Client: The target is a plasmid partition protein from Borreliaceae: MRMIEGYSFYKVSEAQEILKNKFDYKITKSHLRYKLEVFECYIRIGNIMMIPEDFLKYLTLSLVLFKKNEKYKIEIKKEIKEKMPKFRELIKKG

The starting nanobody is: DVQLVESGGGLVQPGGSLRLSCAASESLSRFNAMAWYRQGPGEQRELVAVIVGDDFALYADSVKGRFTISRDNAKNMVYLLMSNLRPEDTAVYYCNRFPSAPWGQGTQVTVSS

The two are predicted to dock like this:
Amino acid sequence: MRMIEGYSFYKVSEAQEILKNKFDYKITKSHLRYKLEVFECYIRIGNIMMIPEDFLKYLTLSLVLFKKNEKYKIEIKKEIKEKMPKFRELIKKG
Amino acid sequence: DVQLVESGGGLVQPGGSLRLSCAASESLSRFNAMAWYRQGPGEQRELVAVIVGDDFALYADSVKGRFTISRDNAKNMVYLLMSNLRPEDTAVYYCNRFPSAPWGQGTQVTVSS
């Protein structure tokens, strides 16, 4: 975990544990990496994917979105794209 | 487990409005998704709207532009404001928390002349 100006950033393994323990959402690391890539829901630092804590809510939404409606996936990706620049700036400072 | 209690349903004419409420028995995390579903006669439950955090919402195409989901975390409440109601909106409406919570009793909405 990395904290910058009150915002937390997690490695994949940390995000997996939070989803399991706090949200009762069991997901393998490989499926979590897949969802992170699909939604572009991470920042890469070297070889490490870092997930902003504020984006964990989009991963829990994956249960709602499902493969039935590509429109919802597009809307979530758009929201992440709009919010991501703030977190990229935060990580550059820390 | 959280318990969710729906209310605010009733009989309304086409074009009318209703606000549904969902009271939660414990604090709702801003990271949980909260949703409204509905189930019409002989149909499966379908997603109507979902809200994540304070301000990000998604809607089924059939209700987009007519329904608004919102939440008040201080009061542990979730709302569905329904406008321009149609007979097709007749259903039992259920609130739920993702990834899981027990289903409540729901609240009946009937749109009829």

How does it sit?

Consultant: All structures and binding outcomes here are computed, not measured. Numbering is sequential along each chain. In CDR2, Val50, Val52, Phe56 and Leu58 cover a helical patch including target Tyr58, Leu61, Tyr72 and Ile76. CDR1's Phe31 and CDR3's Pro99 meet target Phe23, while framework Asp61 and Lys64 pair with target Lys71 and Glu75.

Client: What do the binder substitutions Phe31→Leu, Phe56→Met and Pro99→Arg do?

Consultant: Predicted affinity falls sharply. Aromatic rings that rested on target Phe23 and Tyr58 are removed, but no reliable pose emerges to show which change matters.

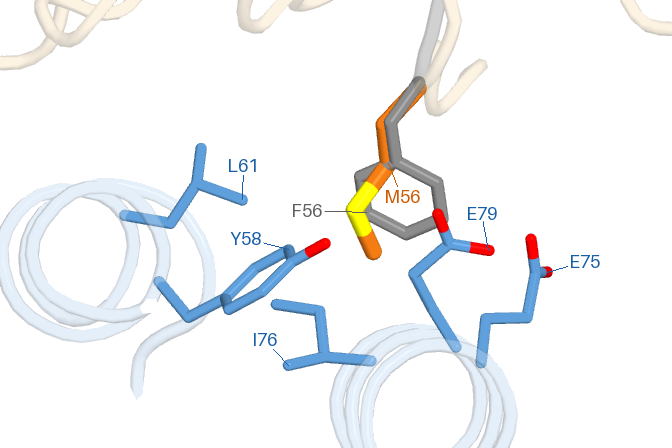
Phe56→Met overlaid on the parent pose near target Tyr58 and Ile76, with the old side chain gray, the new orange and the target blue. Dashes in these pictures mark polar contacts in a single prediction; some don't hold up in repeat predictions, and the text doesn't count them.

Client: And Val52→Ala, Leu58→Tyr and Tyr59→Lys in CDR2?

Consultant: This is predicted to bind far worse, with no dependable pose. Alanine may cover target Leu61 less well, and tyrosine may crowd target Tyr72 and Ile76.

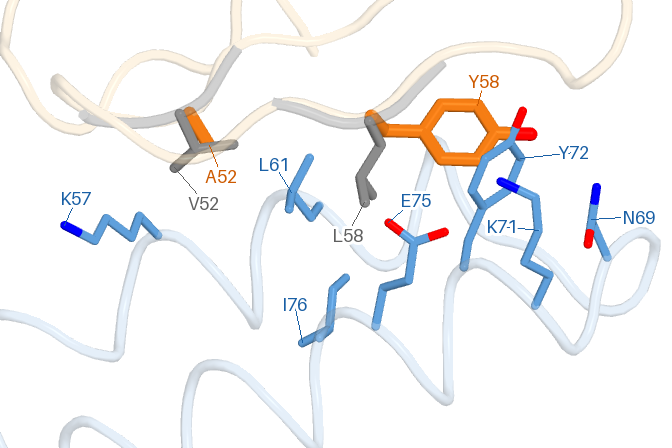
Leu58→Tyr and Val52→Ala overlaid on the parent pose near target Leu61 and Tyr72.

Client: Phe31→Val with Pro99→Ser?

Consultant: Predicted affinity falls. Both original residues lean on target Phe23, so lost nonpolar contact is plausible, though the variant's placement is uncertain.

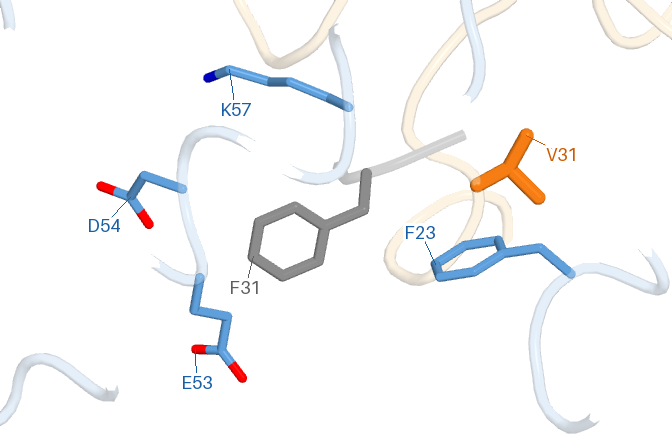
Phe31→Val overlaid on the parent pose near target Phe23 and Glu53.

Client: What about Phe31→Thr, Val50→Asp and Pro99→Arg?

Consultant: It is predicted to bind much worse. Val50 lies against target Leu61, where burying a charge could be costly, but there is no trustworthy pose to confirm that.

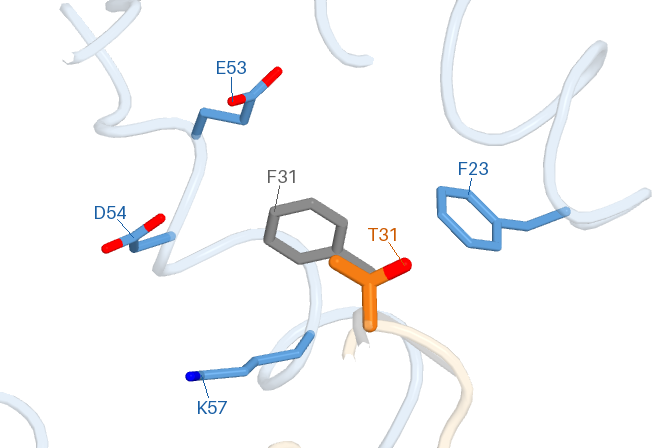
Phe31→Thr overlaid on the parent pose near target Phe23 and Glu53.

Client: Ala33→Leu, Phe98→Arg and Ser100→Asp?

Consultant: Predicted affinity is essentially unchanged, so the start remains the parent sequence. The binder shifts: CDR1's Leu33 reaches target Thr60, Leu61 and Val64, and CDR3's Arg98 forms a salt bridge with target Asp24. Its Asp100 finds no lasting partner, and its Phe31 leaves target Phe23, so gains and losses may cancel.

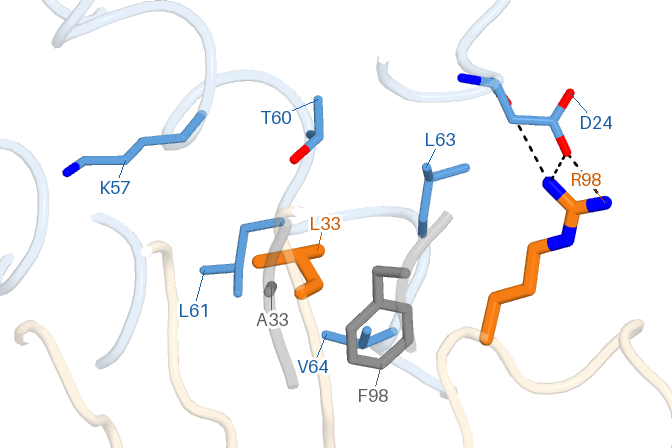
Ala33→Leu and Phe98→Arg near target Asp24, Leu61 and Val64.

Client: How does the step with Val52→Gln, Phe56→Tyr and Tyr59→Trp fare?

Consultant: It is predicted to bind worse. New polar groups may suit the greasy patch around target Leu61 poorly, although the pose is unresolved.

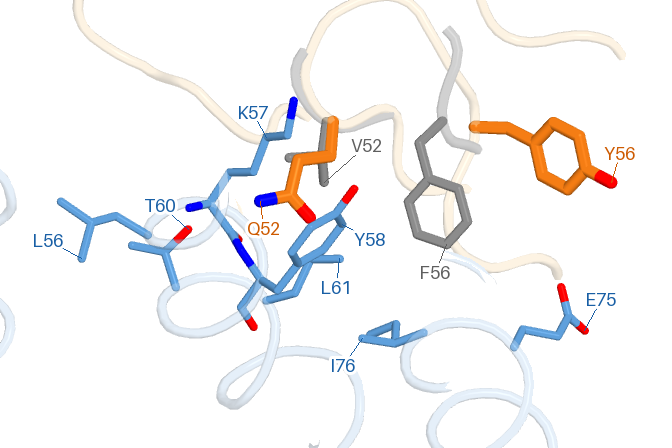
Phe56→Tyr and Val52→Gln overlaid on the parent pose near target Tyr58 and Leu61.

Client: Gly53→Pro, Leu58→Phe and Tyr59→Leu?

Consultant: Predicted affinity falls, again without a credible pose. Proline could strain CDR2, and phenylalanine might fit less well than leucine against target Tyr72 and Ile76.

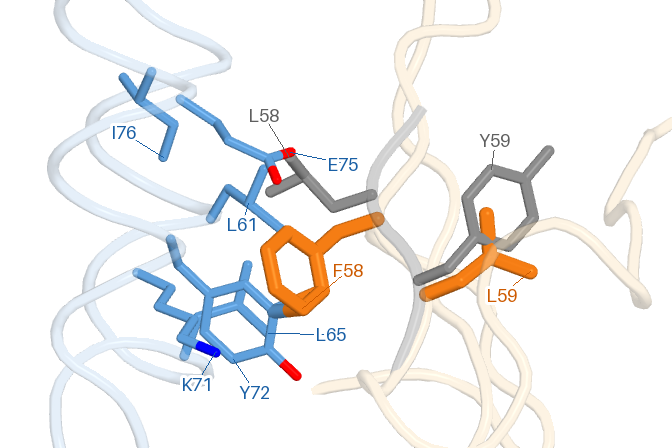
Leu58→Phe and Tyr59→Leu near target Lys71, Tyr72 and Ile76.

Client: Ala33→Val with Pro99→Arg?

Consultant: Predicted affinity rises, making this the parent sequence. Ala33 only grazed target Leu61; in a shifted pose, Val33 meets target Thr60, Leu63 and Val64. Position 99 leaves target Phe23 for the Val64–Phe66 stretch, where arginine hydrogen-bonds to the backbone of target Ser62 and Leu65 and pairs its own backbone with target Leu63. Binder Phe31 disengages. Arg99 also appeared in variants that fared badly, so its value may depend on its companions.

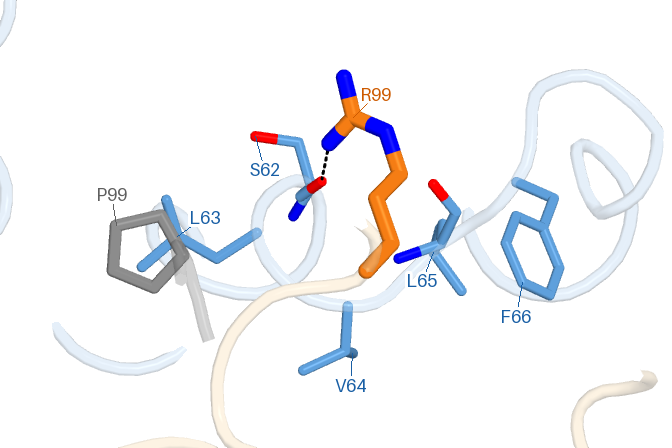
Pro99→Arg near target Ser62 through Phe66, with the old binder overlaid on the new pose.

Client: Arg30→Ser, Asn32→Pro and Phe98→Arg?

Consultant: The variant is predicted to bind better, and all three carry forward. Arg98 trades phenylalanine's contact with target Leu63 for a salt bridge to target Asp24. Pro32 loses asparagine's hydrogen bonds but stays against target Phe23 and Lys57, perhaps stiffening CDR1. Binder position 30 remains peripheral. Their contributions cannot be separated.

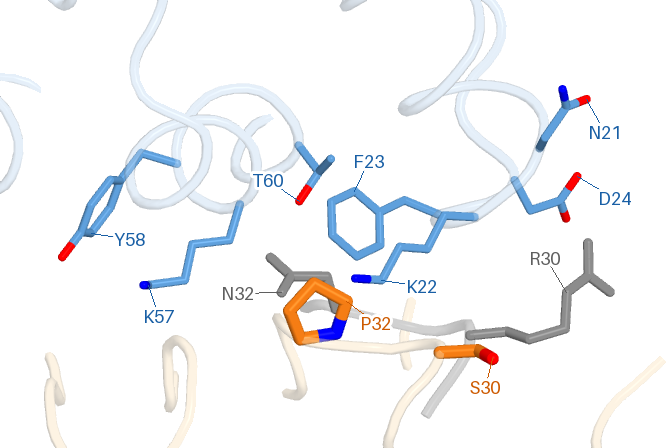
Asn32→Pro and Arg30→Ser near target Lys22, Phe23 and Lys57.

Client: Val50→Thr and Arg99→Phe?

Consultant: Predicted affinity falls. Polar Thr50 only skims target Val64, which valine covered. Phe99 keeps the packing and backbone pairing but cannot make arginine's hydrogen bonds to target Ser62 and Leu65. Either loss could matter.

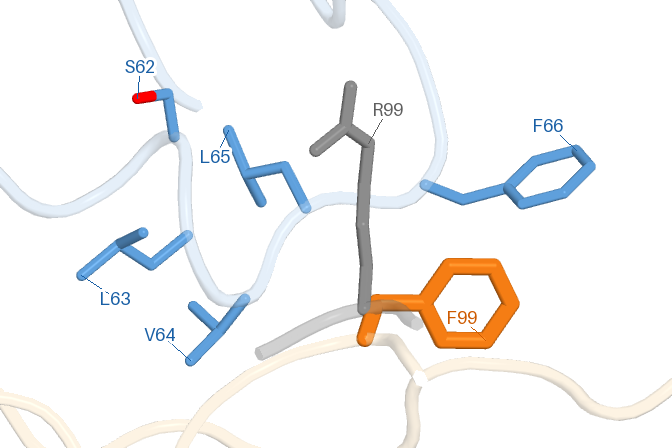
Arg99→Phe near target Ser62, Leu65 and Phe66.

Client: Ala35→Ser and Arg99→Met?

Consultant: Here predicted affinity falls steeply. Methionine likewise gives up those hydrogen bonds, while serine loosens CDR1's nonpolar contact with target Val64. The contacts do not explain why this drop is larger.

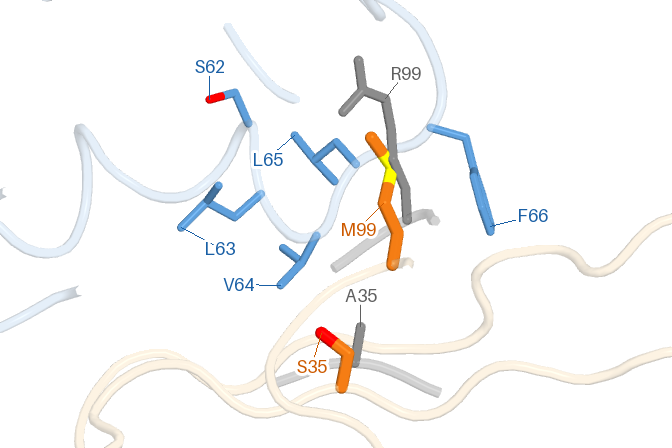
Arg99→Met and Ala35→Ser near target Ser62, Val64 and Leu65.

Client: What of Leu28→Ile, Met34→Leu and Asn96→Leu?

Consultant: This step is predicted to bind better and becomes the parent sequence. Neither CDR1 position holds the target before or after, and CDR3's position 96 still just brushes target Val64. The effect may be indirect, through loop shape: binder Pro32 gains target Thr60 and binder Val33 regains target Leu63, though some contacts elsewhere disappear.

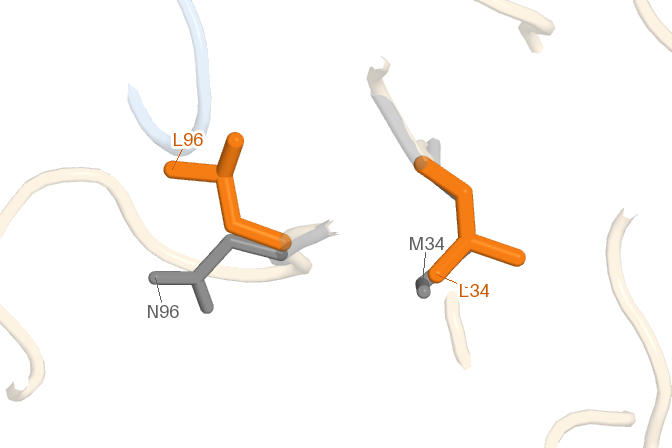
Asn96→Leu and Met34→Leu, with no target residue near enough to draw.

Client: Val33→Tyr, Leu96→Asn and Arg99→Pro?

Consultant: A large fall in predicted affinity follows. Tyr33 hydrogen-bonds to target Thr60 but loses target Leu63. Proline has neither arginine's side-chain donors nor a backbone NH, which probably explains the missing bonds to target Ser62, Leu63 and Leu65. Binder Asn96 makes no lasting contact.

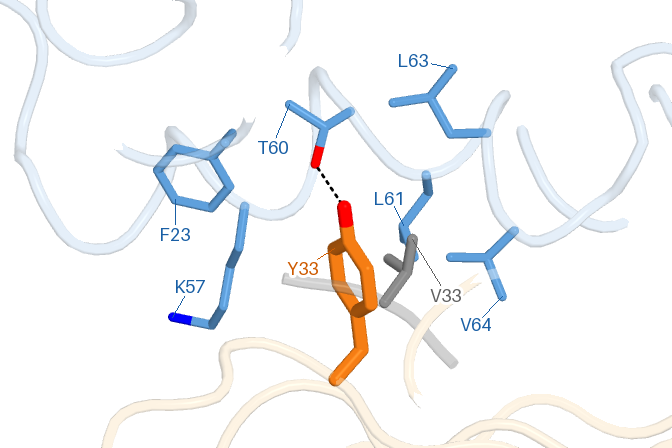
Val33→Tyr near target Thr60, Leu61 and Val64.

Client: Pro32→Lys and Leu58→Ile?

Consultant: That pair is predicted to bind worse. Lys32 keeps target Phe23 and Lys57 but loses Thr60, and Ile58 no longer reaches target Glu75. Binder Arg97 gains a salt bridge to target Asp24, apparently too little to compensate.

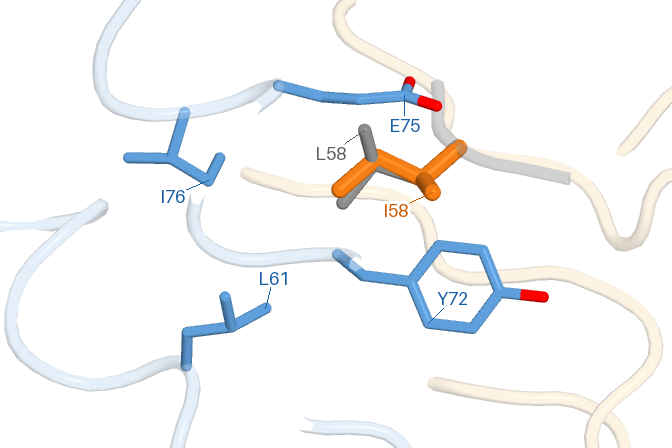
Leu58→Ile near target Tyr72, Glu75 and Ile76.

Client: Phe56→His, Arg97→His and Arg99→Thr?

Consultant: Predicted affinity falls. The more polar His56 retains target Glu79 but loses Tyr58 and Ile76, while Thr99 lacks arginine's bonds to target Ser62 and Leu65. Both may contribute; binder position 97 makes only glancing contact either way.

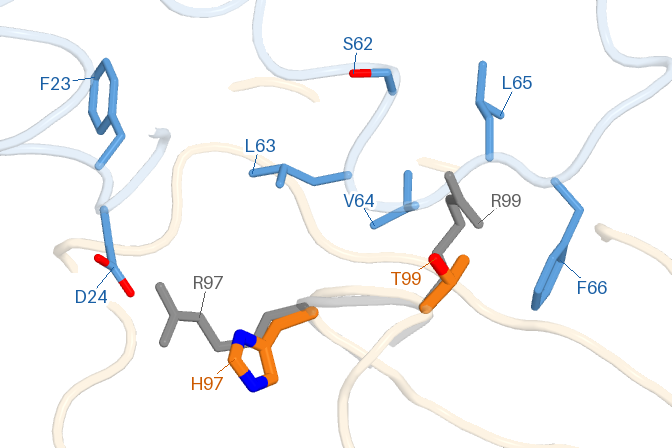
Arg99→Thr and Arg97→His near target Asp24, Ser62 and Leu63.

Client: Phe31→Gln and Val52→Leu?

Consultant: Predicted affinity rises, and both substitutions are kept. Val52 touched target Lys57 and Tyr58; the longer leucine reaches target Tyr58, Leu61 and Ile76, plausibly filling that hydrophobic patch better. Binder position 31 stays off the target, though glutamine could help indirectly.

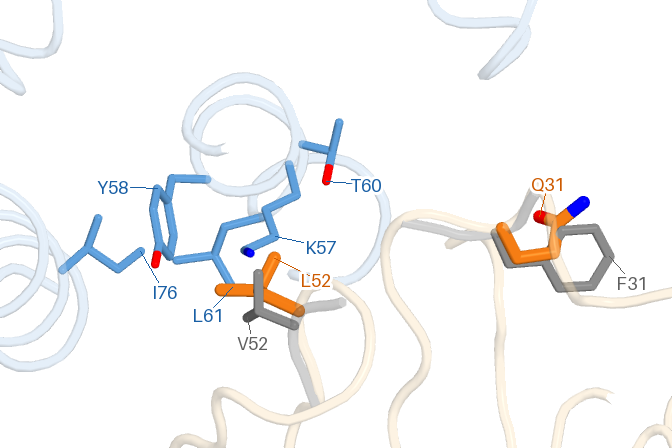
Val52→Leu and Phe31→Gln with target Tyr58, Leu61 and Ile76.

Client: Which design is best overall?

Consultant: That last one, predicted to bind far better than the start: DVQLVESGGGLVQPGGSLRLSCAASESISSQPVLAWYRQGPGEQRELVAVILGDDFALYADSVKGRFTISRDNAKNMVYLLMSNLRPEDTAVYYCLRRRSAPWGQGTQVTVSS

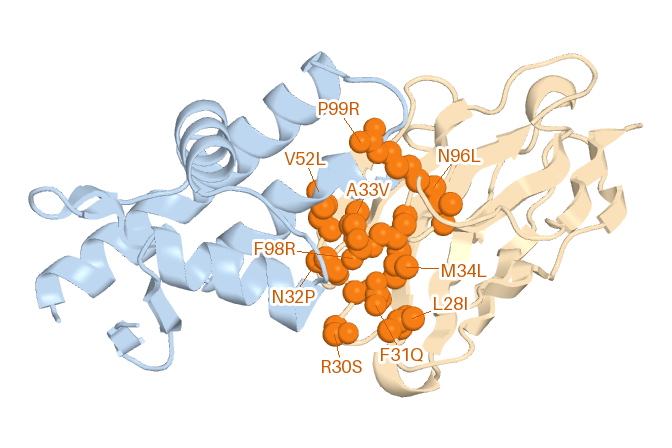
The final complex, target pale blue and binder pale orange, with side chains changed from the start as orange spheres.

Client: So what does this target want from a binder?

Consultant: The predictions favor hydrophobic CDR2 side chains, Leu52, Phe56 and Leu58, over target Tyr58, Leu61, Tyr72 and Ile76. They favor compact, nonpolar Val33, Ala35 and Val50 around target Val64, and Pro32 against target Phe23.

In CDR3 they favor Arg98 beside target Asp24, and Arg99 pairing backbones with target Leu63 and resting on Phe66, although its side-chain hydrogen bonds are not evident in the final pose. Framework Tyr37 and Trp103 also meet target Phe66, while Asp61 and Lys64 supply salt bridges to target Lys71 and Glu75.

They disfavor polar replacements at binder positions 35, 50 and 56, aromatics at 33 or 58, and giving up Arg99. Since substitutions always come in groups here, each preference is an inference.